# A minibinder on a HAD family hydrolase: what the interface rewards

The surface covered here is a mixed one: nonpolar side chains from strands and a helix, a basic stretch on that helix, and loops that leave backbone groups open to hydrogen bonding. It belongs to a HAD family hydrolase from Clostridiaceae, and the binder is a 73-residue helical minibinder. All structures and outcomes below are computed, not measured; the binding effects are plausible, but they remain predictions.

Target sequence: METKLIIFDMDGVLADTEPLHRNSKYKILERFGVHEKPDLSWTVGIPNKEIWERLMSQYGFQSDAATCEQMQYDGILEEMAEIHLPPSQGLIPLLDWMEEQKIPVAIASSSNRYFVDRVTEFLGIKHRFRWIVCGDEVARKKPDPDAYQKVLQLAGITPNQAIAIEDSHSGSKAAFRAGIPCIGYQNPTSGEQDLSCCTTLIQHLEQVKDLIP

Starting binder sequence: RTAEERRAEVRRLYAAATPKQQALYERLKAEQYARVEASGGSAIKDDGDGMTKEEFDALPEENILVFVLQQQQ

Modelled complex:
Amino acid sequence: METKLIIFDMDGVLADTEPLHRNSKYKILERFGVHEKPDLSWTVGIPNKEIWERLMSQYGFQSDAATCEQMQYDGILEEMAEIHLPPSQGLIPLLDWMEEQKIPVAIASSSNRYFVDRVTEFLGIKHRFRWIVCGDEVARKKPDPDAYQKVLQLAGITPNQAIAIEDSHSGSKAAFRAGIPCIGYQNPTSGEQDLSCCTTLIQHLEQVKDLIP
Amino acid sequence: RTAEERRAEVRRLYAAATPKQQALYERLKAEQYARVEASGGSAIKDDGDGMTKEEFDALPEENILVFVLQQQQ
Repeated sequence: METKLIIFDMDGVLADTEPLHRNSKYKILERFGVHEKPDLSWTVGIPNKEIWERLMSQYGFQSDAATCEQMQYDGILEEMAEIHLPPSQGLIPLLDWMEEQKIPVAIASSSNRYFVDRVTEFLGIKHRFRWIVCGDEVARKKPDPDAYQKVLQLAGITPNQAIAIEDSHSGSKAAFRAGIPCIGYQNPTSGEQDLSCCTTLIQHLEQVKDLIP
Repeated sequence: RTAEERRAEVRRLYAAATPKQQALYERLKAEQYARVEASGGSAIKDDGDGMTKEEFDALPEENILVFVLQQQQ
């Protein structure tokens, strides 16, 4: 068998965005009168619709998930610009090496097209990805396999010709359910994640070169 | 696919692997089982509609072999 595609998750893999997601959610909660900072670790890898529906129910504020999601994405993009958030350590050399090896790369994300495009453009890496599948372009978000299945369809390959890179429980489970071998990236900013569905674990993105022939 | 079909595919892929690839498979399988044990089996409990523990247990082995067979010998 030959590896014909590497499929990246975006949040927590291409950049350390999970703290910014948390910060943005706190700002939105504050706008709705929720001034305590609840533990939001459960939200990592969970679709925004479900997150905001749970938060609205728990705190009893009136809005809708789409409005909250848009506010969340805009707040993250603003913070990314303020702090000059870089690509994940080791990502750029890895993408350069994959280009040298003529291995195409793709994104499968639960985030919507608006956010994925702006994050990847901000990082200067959007042009490197041959296929980008976003959460609003499939019927079901991670942990359902839909985004990964769509990438495989667009690339015209079978699951056994791809490898996924994920940092989260729900994302690694999505790849697993799609039949795609998954490398679990143990990113500290993503918190503790159950990566037991992953074929192997890494702590640094540079290690991927040693796992791909 | 059923658990039986996945196990049959695992046997087929294993038989097609070189001894070096088989050794890598056994190492990765042991490492994954250790992670599942350490997690208390939470991935199994969260598996969706109708997936049994037996069906879920067959998925990692196939995925590991697919990964291993993509490696150079």

On the target, F176 stands on a helix with K173 and R177 close by in sequence. The loop from D194 to T199 offers much of its backbone, while I163, P181, I183, T199 and L211 form a largely nonpolar area. The binder's helix 2 lies along the D194–T199 loop. Its helix 4 runs past F176 to the nonpolar area, and its C-terminal tail reaches the target's L211 and P213. Each trial below is compared with the best design so far.

## Helix 4 beside F176 and G179

Trial 1 is P60->W. P60 sits on the binder's helix 4, where it packs against the target's F176. The effect of P60->W on binding is predicted to be detrimental, so the starting design stays the best so far. The model does not settle on a placement for W60, so its contacts cannot be read. Tryptophan's bulk may be hard to fit beside F176.

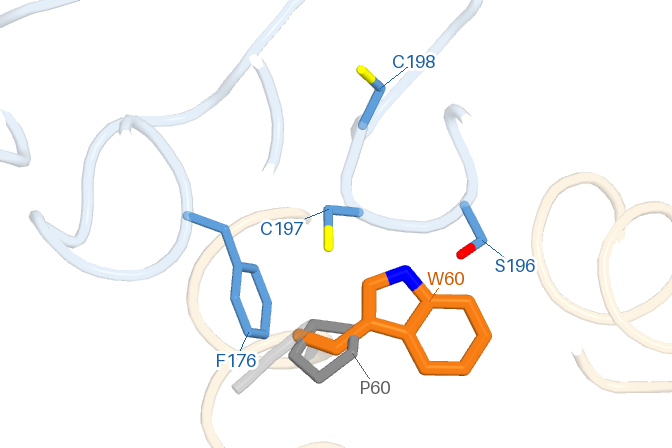
P60->W beside the target's F176, S196, C197 and C198, with the old side chain in gray, the new one in orange and target residues in blue. Here and below, any dashes link polar atoms that lie close in one sampled model; some don't hold up in repeat predictions, and the text doesn't count them.

Trial 2 is E62->R. E62, also on helix 4, has no lasting contact with the target. In silico, the E62->R variant's affinity improves over the best design so far, and the substitution is carried forward. R62 hydrogen-bonds to the target's N160 and to the backbone of G179. Elsewhere, the binder's I44 now packs on F176, while R35 gives up its hydrogen bond to the T199 backbone. A likely reason for the gain is that arginine's long, polar side chain finds partners where glutamate had none.

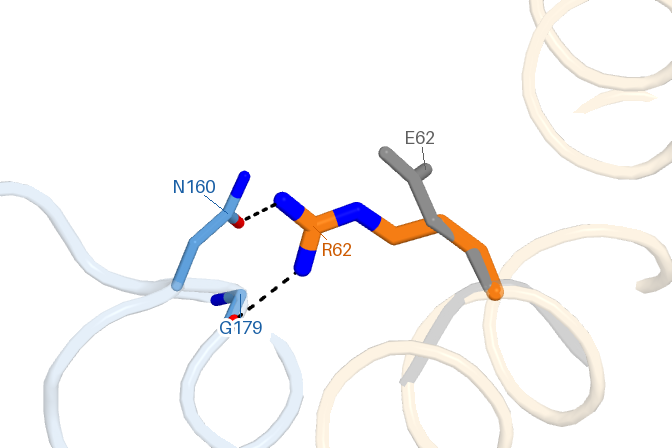
E62->R near the target's N160 and G179.

## The C-terminal end of the binder

Trial 3 is Q71->L. Q71 lies in the tail after helix 4, and its side chain hydrogen-bonds to the backbone of the target's L211. One would expect the Q71->L variant to bind the target about as tightly as the best design so far, which is kept. L71 swaps the hydrogen bond for packing on L211 and P213. The new nonpolar contact probably makes up for the lost polar one.

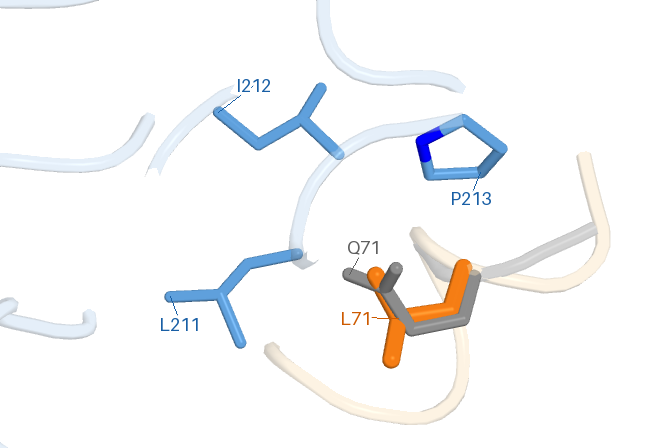
Q71->L near the target's L211, I212 and P213.

Trial 4 is F67->V. F67, near the end of helix 4, packs on the target's I163, P181, T199 and L211. If F67->V is made, the binder is predicted to bind the target much worse, and the substitution is dropped. V67 has no reliable modelled position, so its contacts stay unknown. Valine is much smaller than phenylalanine and would probably cover less of this nonpolar area.

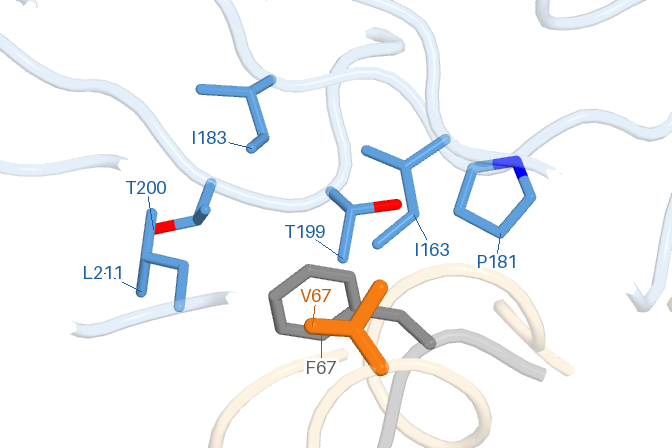
F67->V, laid onto the earlier design's pose, near the target's I163, P181, I183, T199, T200 and L211.

## Helix 2 along the S196–C198 loop

Trial 5 is Q32->N. Q32 is on the binder's helix 2, and its side chain hydrogen-bonds to the backbone of the target's S196 and C198. With Q32->N in place, predicted binding falls, and glutamine stays. N32 keeps both hydrogen bonds, though I44 no longer packs on F176. The listed contacts at this position therefore do not explain the drop; asparagine's shorter reach may make the same bonds harder to hold.

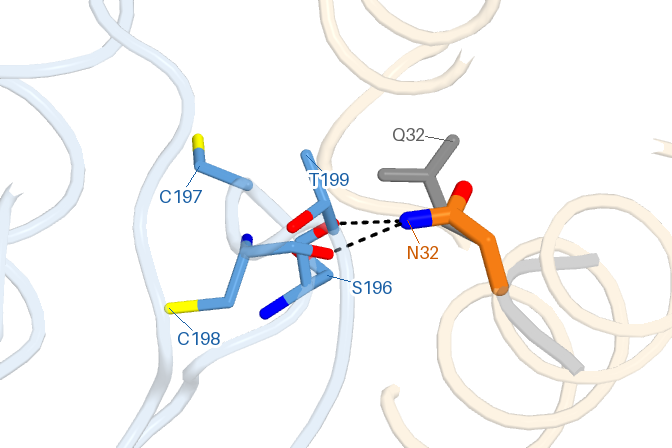
Q32->N near the target's S196, C197, C198 and T199.

Trial 6 is Q32->K, at the same position and with the same two backbone hydrogen bonds at stake. The effect of Q32->K on binding is predicted to be strongly detrimental, and the best design so far is unchanged. The model gives no dependable view of K32 at the interface. Lysine is longer, carries a positive charge and lacks glutamine's amide, any of which could count against it.

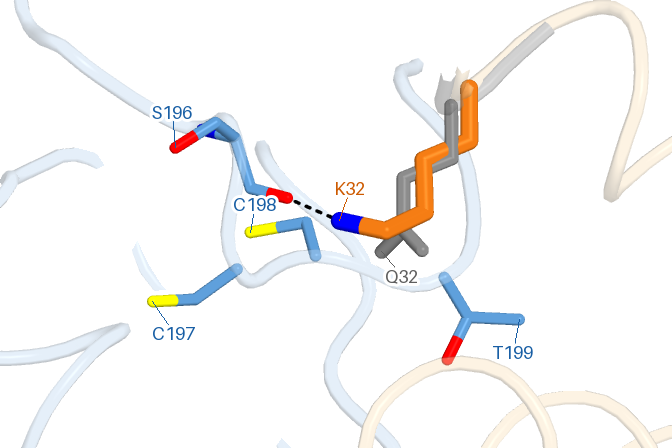
Q32->K near the target's S196, C197, C198 and T199.

Trial 7 is Q32->Y, which again replaces the side chain bonded to the S196 and C198 backbone. In silico, the Q32->Y variant's affinity declines far below that of the best design so far, so the substitution is not kept. Where Y32 would sit is uncertain. A large aromatic ring is a poor stand-in for a slim amide, which may be the reason.

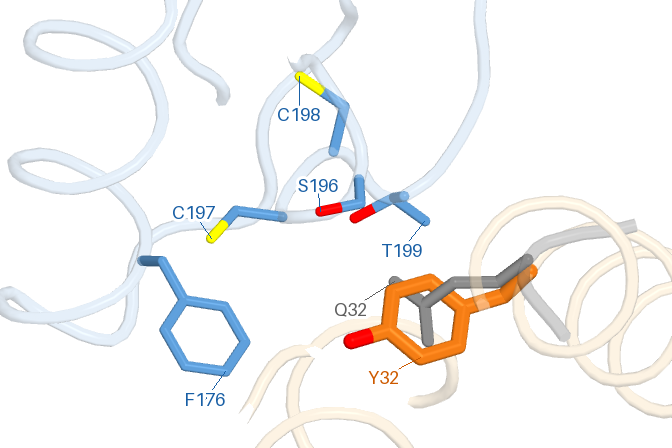
Q32->Y near the target's F176, S196, C197, C198 and T199.

## F176 and the neighboring loop

Trial 8 is F56->V. F56, on helix 4, packs on the target's F176. One would expect the F56->V variant to bind about as tightly as the best design so far, which carries on unchanged. V56 makes only slight contact with F176, while R62 adds packing on G179. The larger aromatic contact may contribute little in this design.

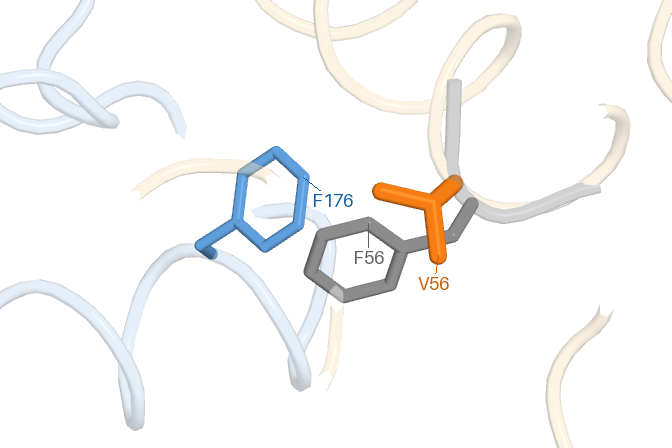
F56->V beside the target's F176.

Trial 9 is Q32->S, back on helix 2, where Q32 hydrogen-bonds to the backbone of S196 and C198. If Q32->S is made, the binder is predicted to bind the target worse, and glutamine is retained. No trustworthy contacts are available for S32. Serine is polar but short, and probably cannot reach as glutamine does.

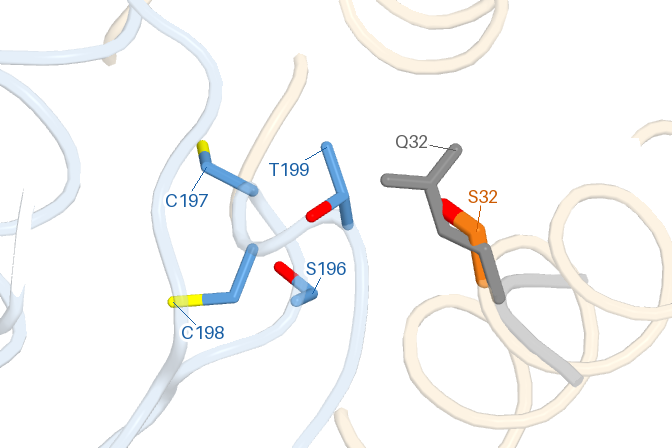
Q32->S near the target's S196, C197, C198 and T199.

Trial 10 is R35->W. R35, one helical turn along from Q32, hydrogen-bonds to the backbone of the target's C198 and packs on L201. With R35->W in place, predicted binding falls sharply, so arginine stays. The pose of W35 is too uncertain to interpret. Tryptophan is bulky and lacks arginine's charge and much of its capacity for hydrogen bonding, a plausible source of the loss.

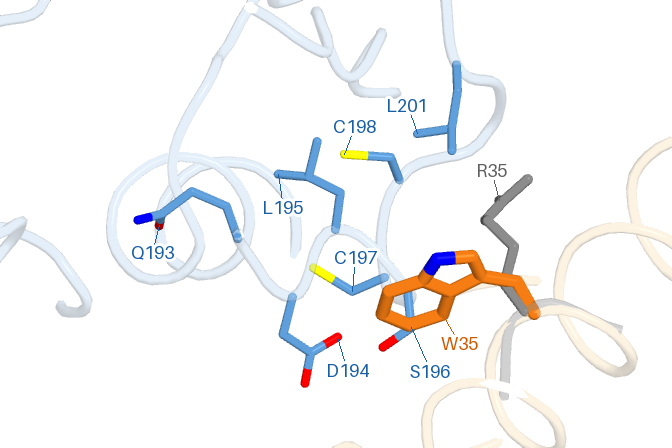
R35->W, laid onto the earlier design's pose, near the target's Q193, D194, L195, S196, C197, C198 and L201.

## Helix 4 between N160 and F176

Trial 11 is R62->M. In the best design so far, R62 hydrogen-bonds to the target's N160 and to the backbone of G179. The effect of R62->M on binding is predicted to be detrimental, and R62 is kept. M62 has no lasting contact with the target. Other contacts shift too: R35 regains its bond to the T199 backbone, D49 packs on and forms a salt bridge with K173, and I44 leaves F176. Methionine is similarly long but cannot replace arginine's hydrogen bonds, which fits the decline.

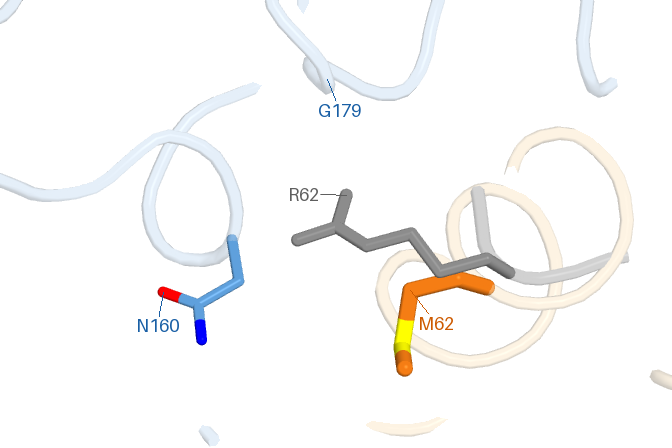
R62->M near the target's N160 and G179.

Trial 12 is P60->M, at the helix 4 position where proline packs on F176. In silico, the P60->M variant's affinity improves greatly over the best design so far, and the substitution is carried forward alongside R62. M60 also packs on F176. Around it, R35 hydrogen-bonds to the T199 backbone, the backbone of A43 bonds to K173, and F56 adds packing on C197, while I44 moves off F176. Methionine's flexible, nonpolar side chain probably suits the aromatic F176 better than rigid proline or bulky tryptophan, though the contacts do not fully account for so large a gain.

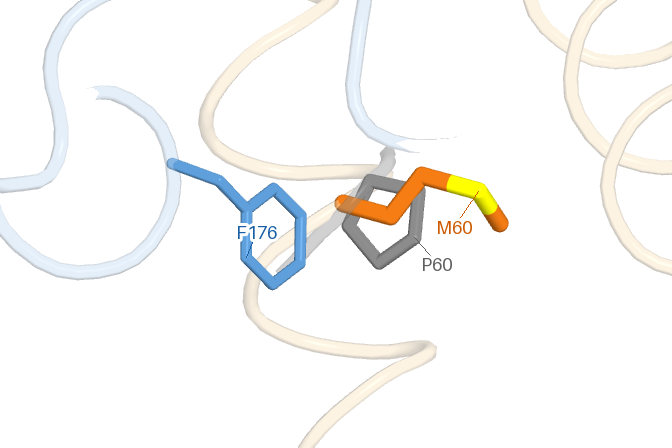
P60->M beside the target's F176.

## The tail and the target's N-terminus

Trial 13 is Q71->M. Q71 still hydrogen-bonds to the backbone of the target's L211. One would expect the Q71->M variant to bind about as tightly as the best design so far, which is left as it is. M71 packs on L211 instead. As with leucine, nonpolar contact seems able to stand in for the hydrogen bond.

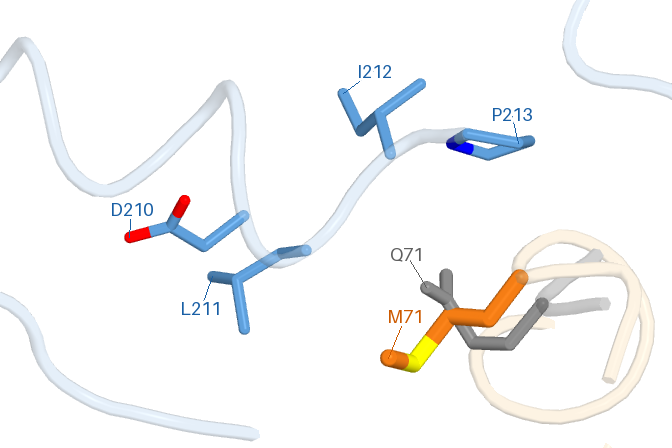
Q71->M near the target's D210, L211, I212 and P213.

Trial 14 is Q70->L. Q70, at the end of helix 4, packs on the target's M1, T3 and I163, and hydrogen-bonds to T3 and to the backbone of N160 and A162. If Q70->L is made, the binder is predicted to bind the target about equally well, and glutamine remains. L70 loses the hydrogen bonds but packs on M1, E2, T3 and I163. Added nonpolar contact may offset the polar loss.

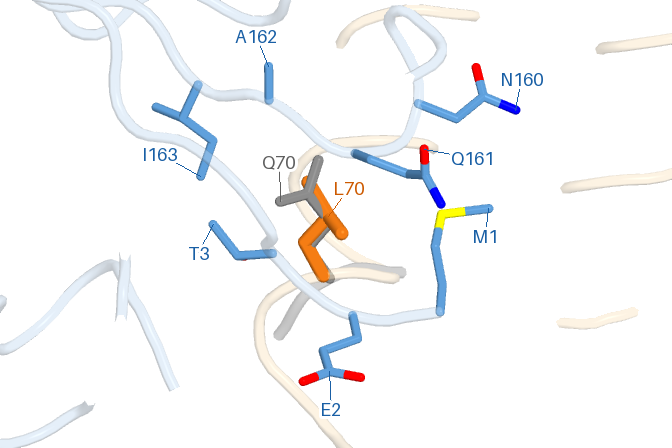
Q70->L near the target's M1, E2, T3, N160, Q161, A162 and I163.

## The basic helix and its surroundings

Trial 15 is D49->Y. D49, in the loop before helix 4, packs on the target's R177 and forms a salt bridge with it. With D49->Y in place, predicted binding stays about level, and aspartate is kept. Y49 packs on P145 and R177, while the A43 backbone bond to K173 disappears. An aromatic ring can pack well on proline and arginine, which may compensate for the lost charge pairing.

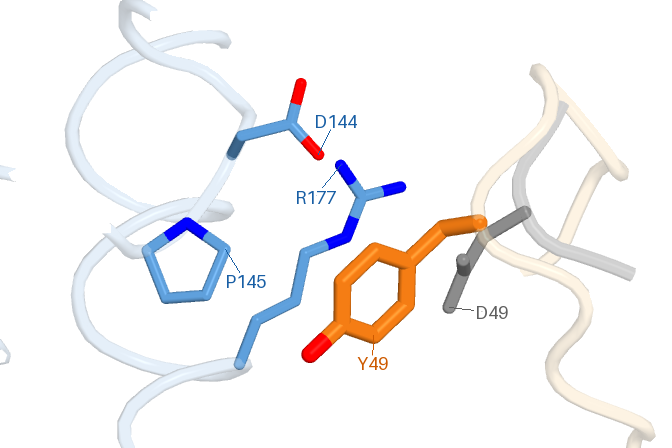
D49->Y near the target's D144, P145 and R177.

Trial 16 is L59->V. L59, on helix 4, packs on the target's F176. The effect of L59->V on binding is predicted to be about neutral, so leucine stays. V59 packs on F176 as well. Both side chains are nonpolar, and the difference in size seems to matter little here.

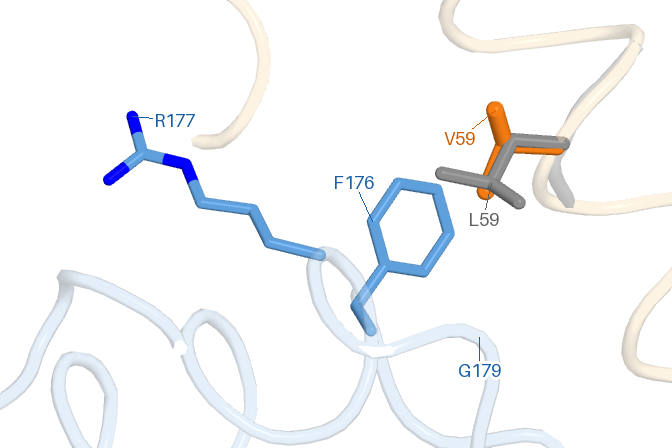
L59->V near the target's F176, R177 and G179.

Trial 17 is S42->N. S42, on the short helix 3, hydrogen-bonds to the target's D194. In silico, the S42->N variant's affinity is roughly on par with the best design so far, which is not replaced. N42 has little more than passing contact with D194, while Q72 gains packing on P213. The bond to D194 may simply be worth little.

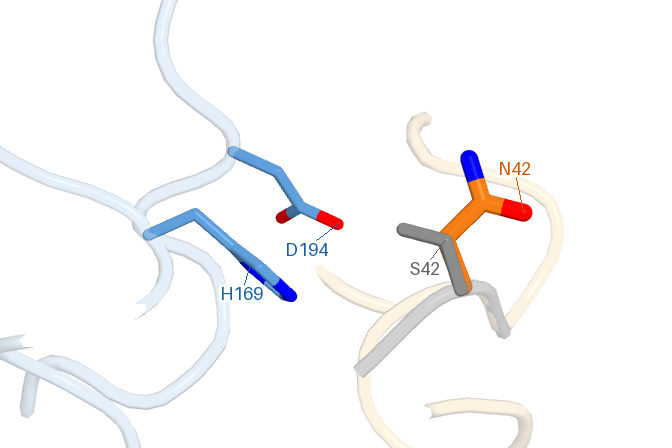
S42->N near the target's H169 and D194.

## The overall best design

The overall best design is the starting binder with E62->R and P60->M. It is predicted to bind far better than the start.

Final binder sequence: RTAEERRAEVRRLYAAATPKQQALYERLKAEQYARVEASGGSAIKDDGDGMTKEEFDALMERNILVFVLQQQQ

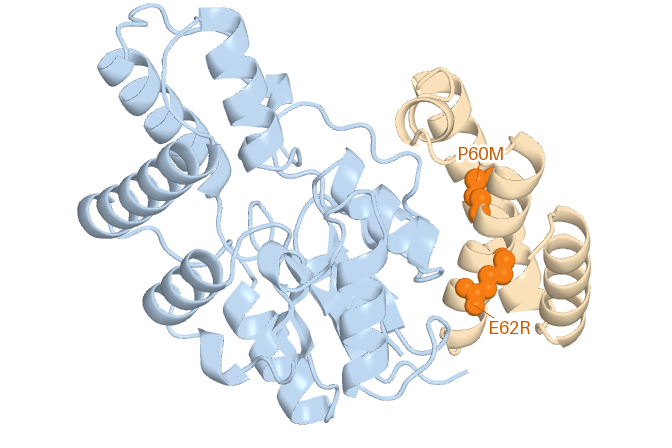
The whole final complex, with the target in pale blue, the binder in pale orange and the side chains that differ from the start as orange spheres.

## What this target wants from a binder

Against F176, the predictions favor a flexible, nonpolar side chain at position 60: methionine does far better than proline, and tryptophan does worse. Positions 56 and 59 are more forgiving, since valine is tolerated at each, although F56->V was tried only before M60 was in place.

Beside N160 and G179, position 62 favors a long side chain that can hydrogen-bond. Arginine does better than both glutamate and methionine. In the final model it keeps its bond to the G179 backbone, but not the one to N160.

Along the S196–C198 loop, position 32 favors glutamine. Shorter polar residues, lysine and tyrosine all lose predicted affinity, so both an amide and its reach appear to matter. At position 35, arginine is favored over tryptophan, the only alternative tried.

In the nonpolar area around I163, P181, T199 and L211, position 67 favors phenylalanine over the smaller valine. Positions 70 and 71 accept either glutamine's hydrogen bonds or nonpolar packing, with no clear predicted advantage. Positions 42 and 49 also tolerate the changes tried, even when a polar contact is lost.

The predictions therefore advise against bulky aromatics at 32, 35 and 60, and against trimming F67 or Q32. Other modelled contacts, including those of V36, D47, I64 and V66, have not been tested by substitution, so their importance remains open.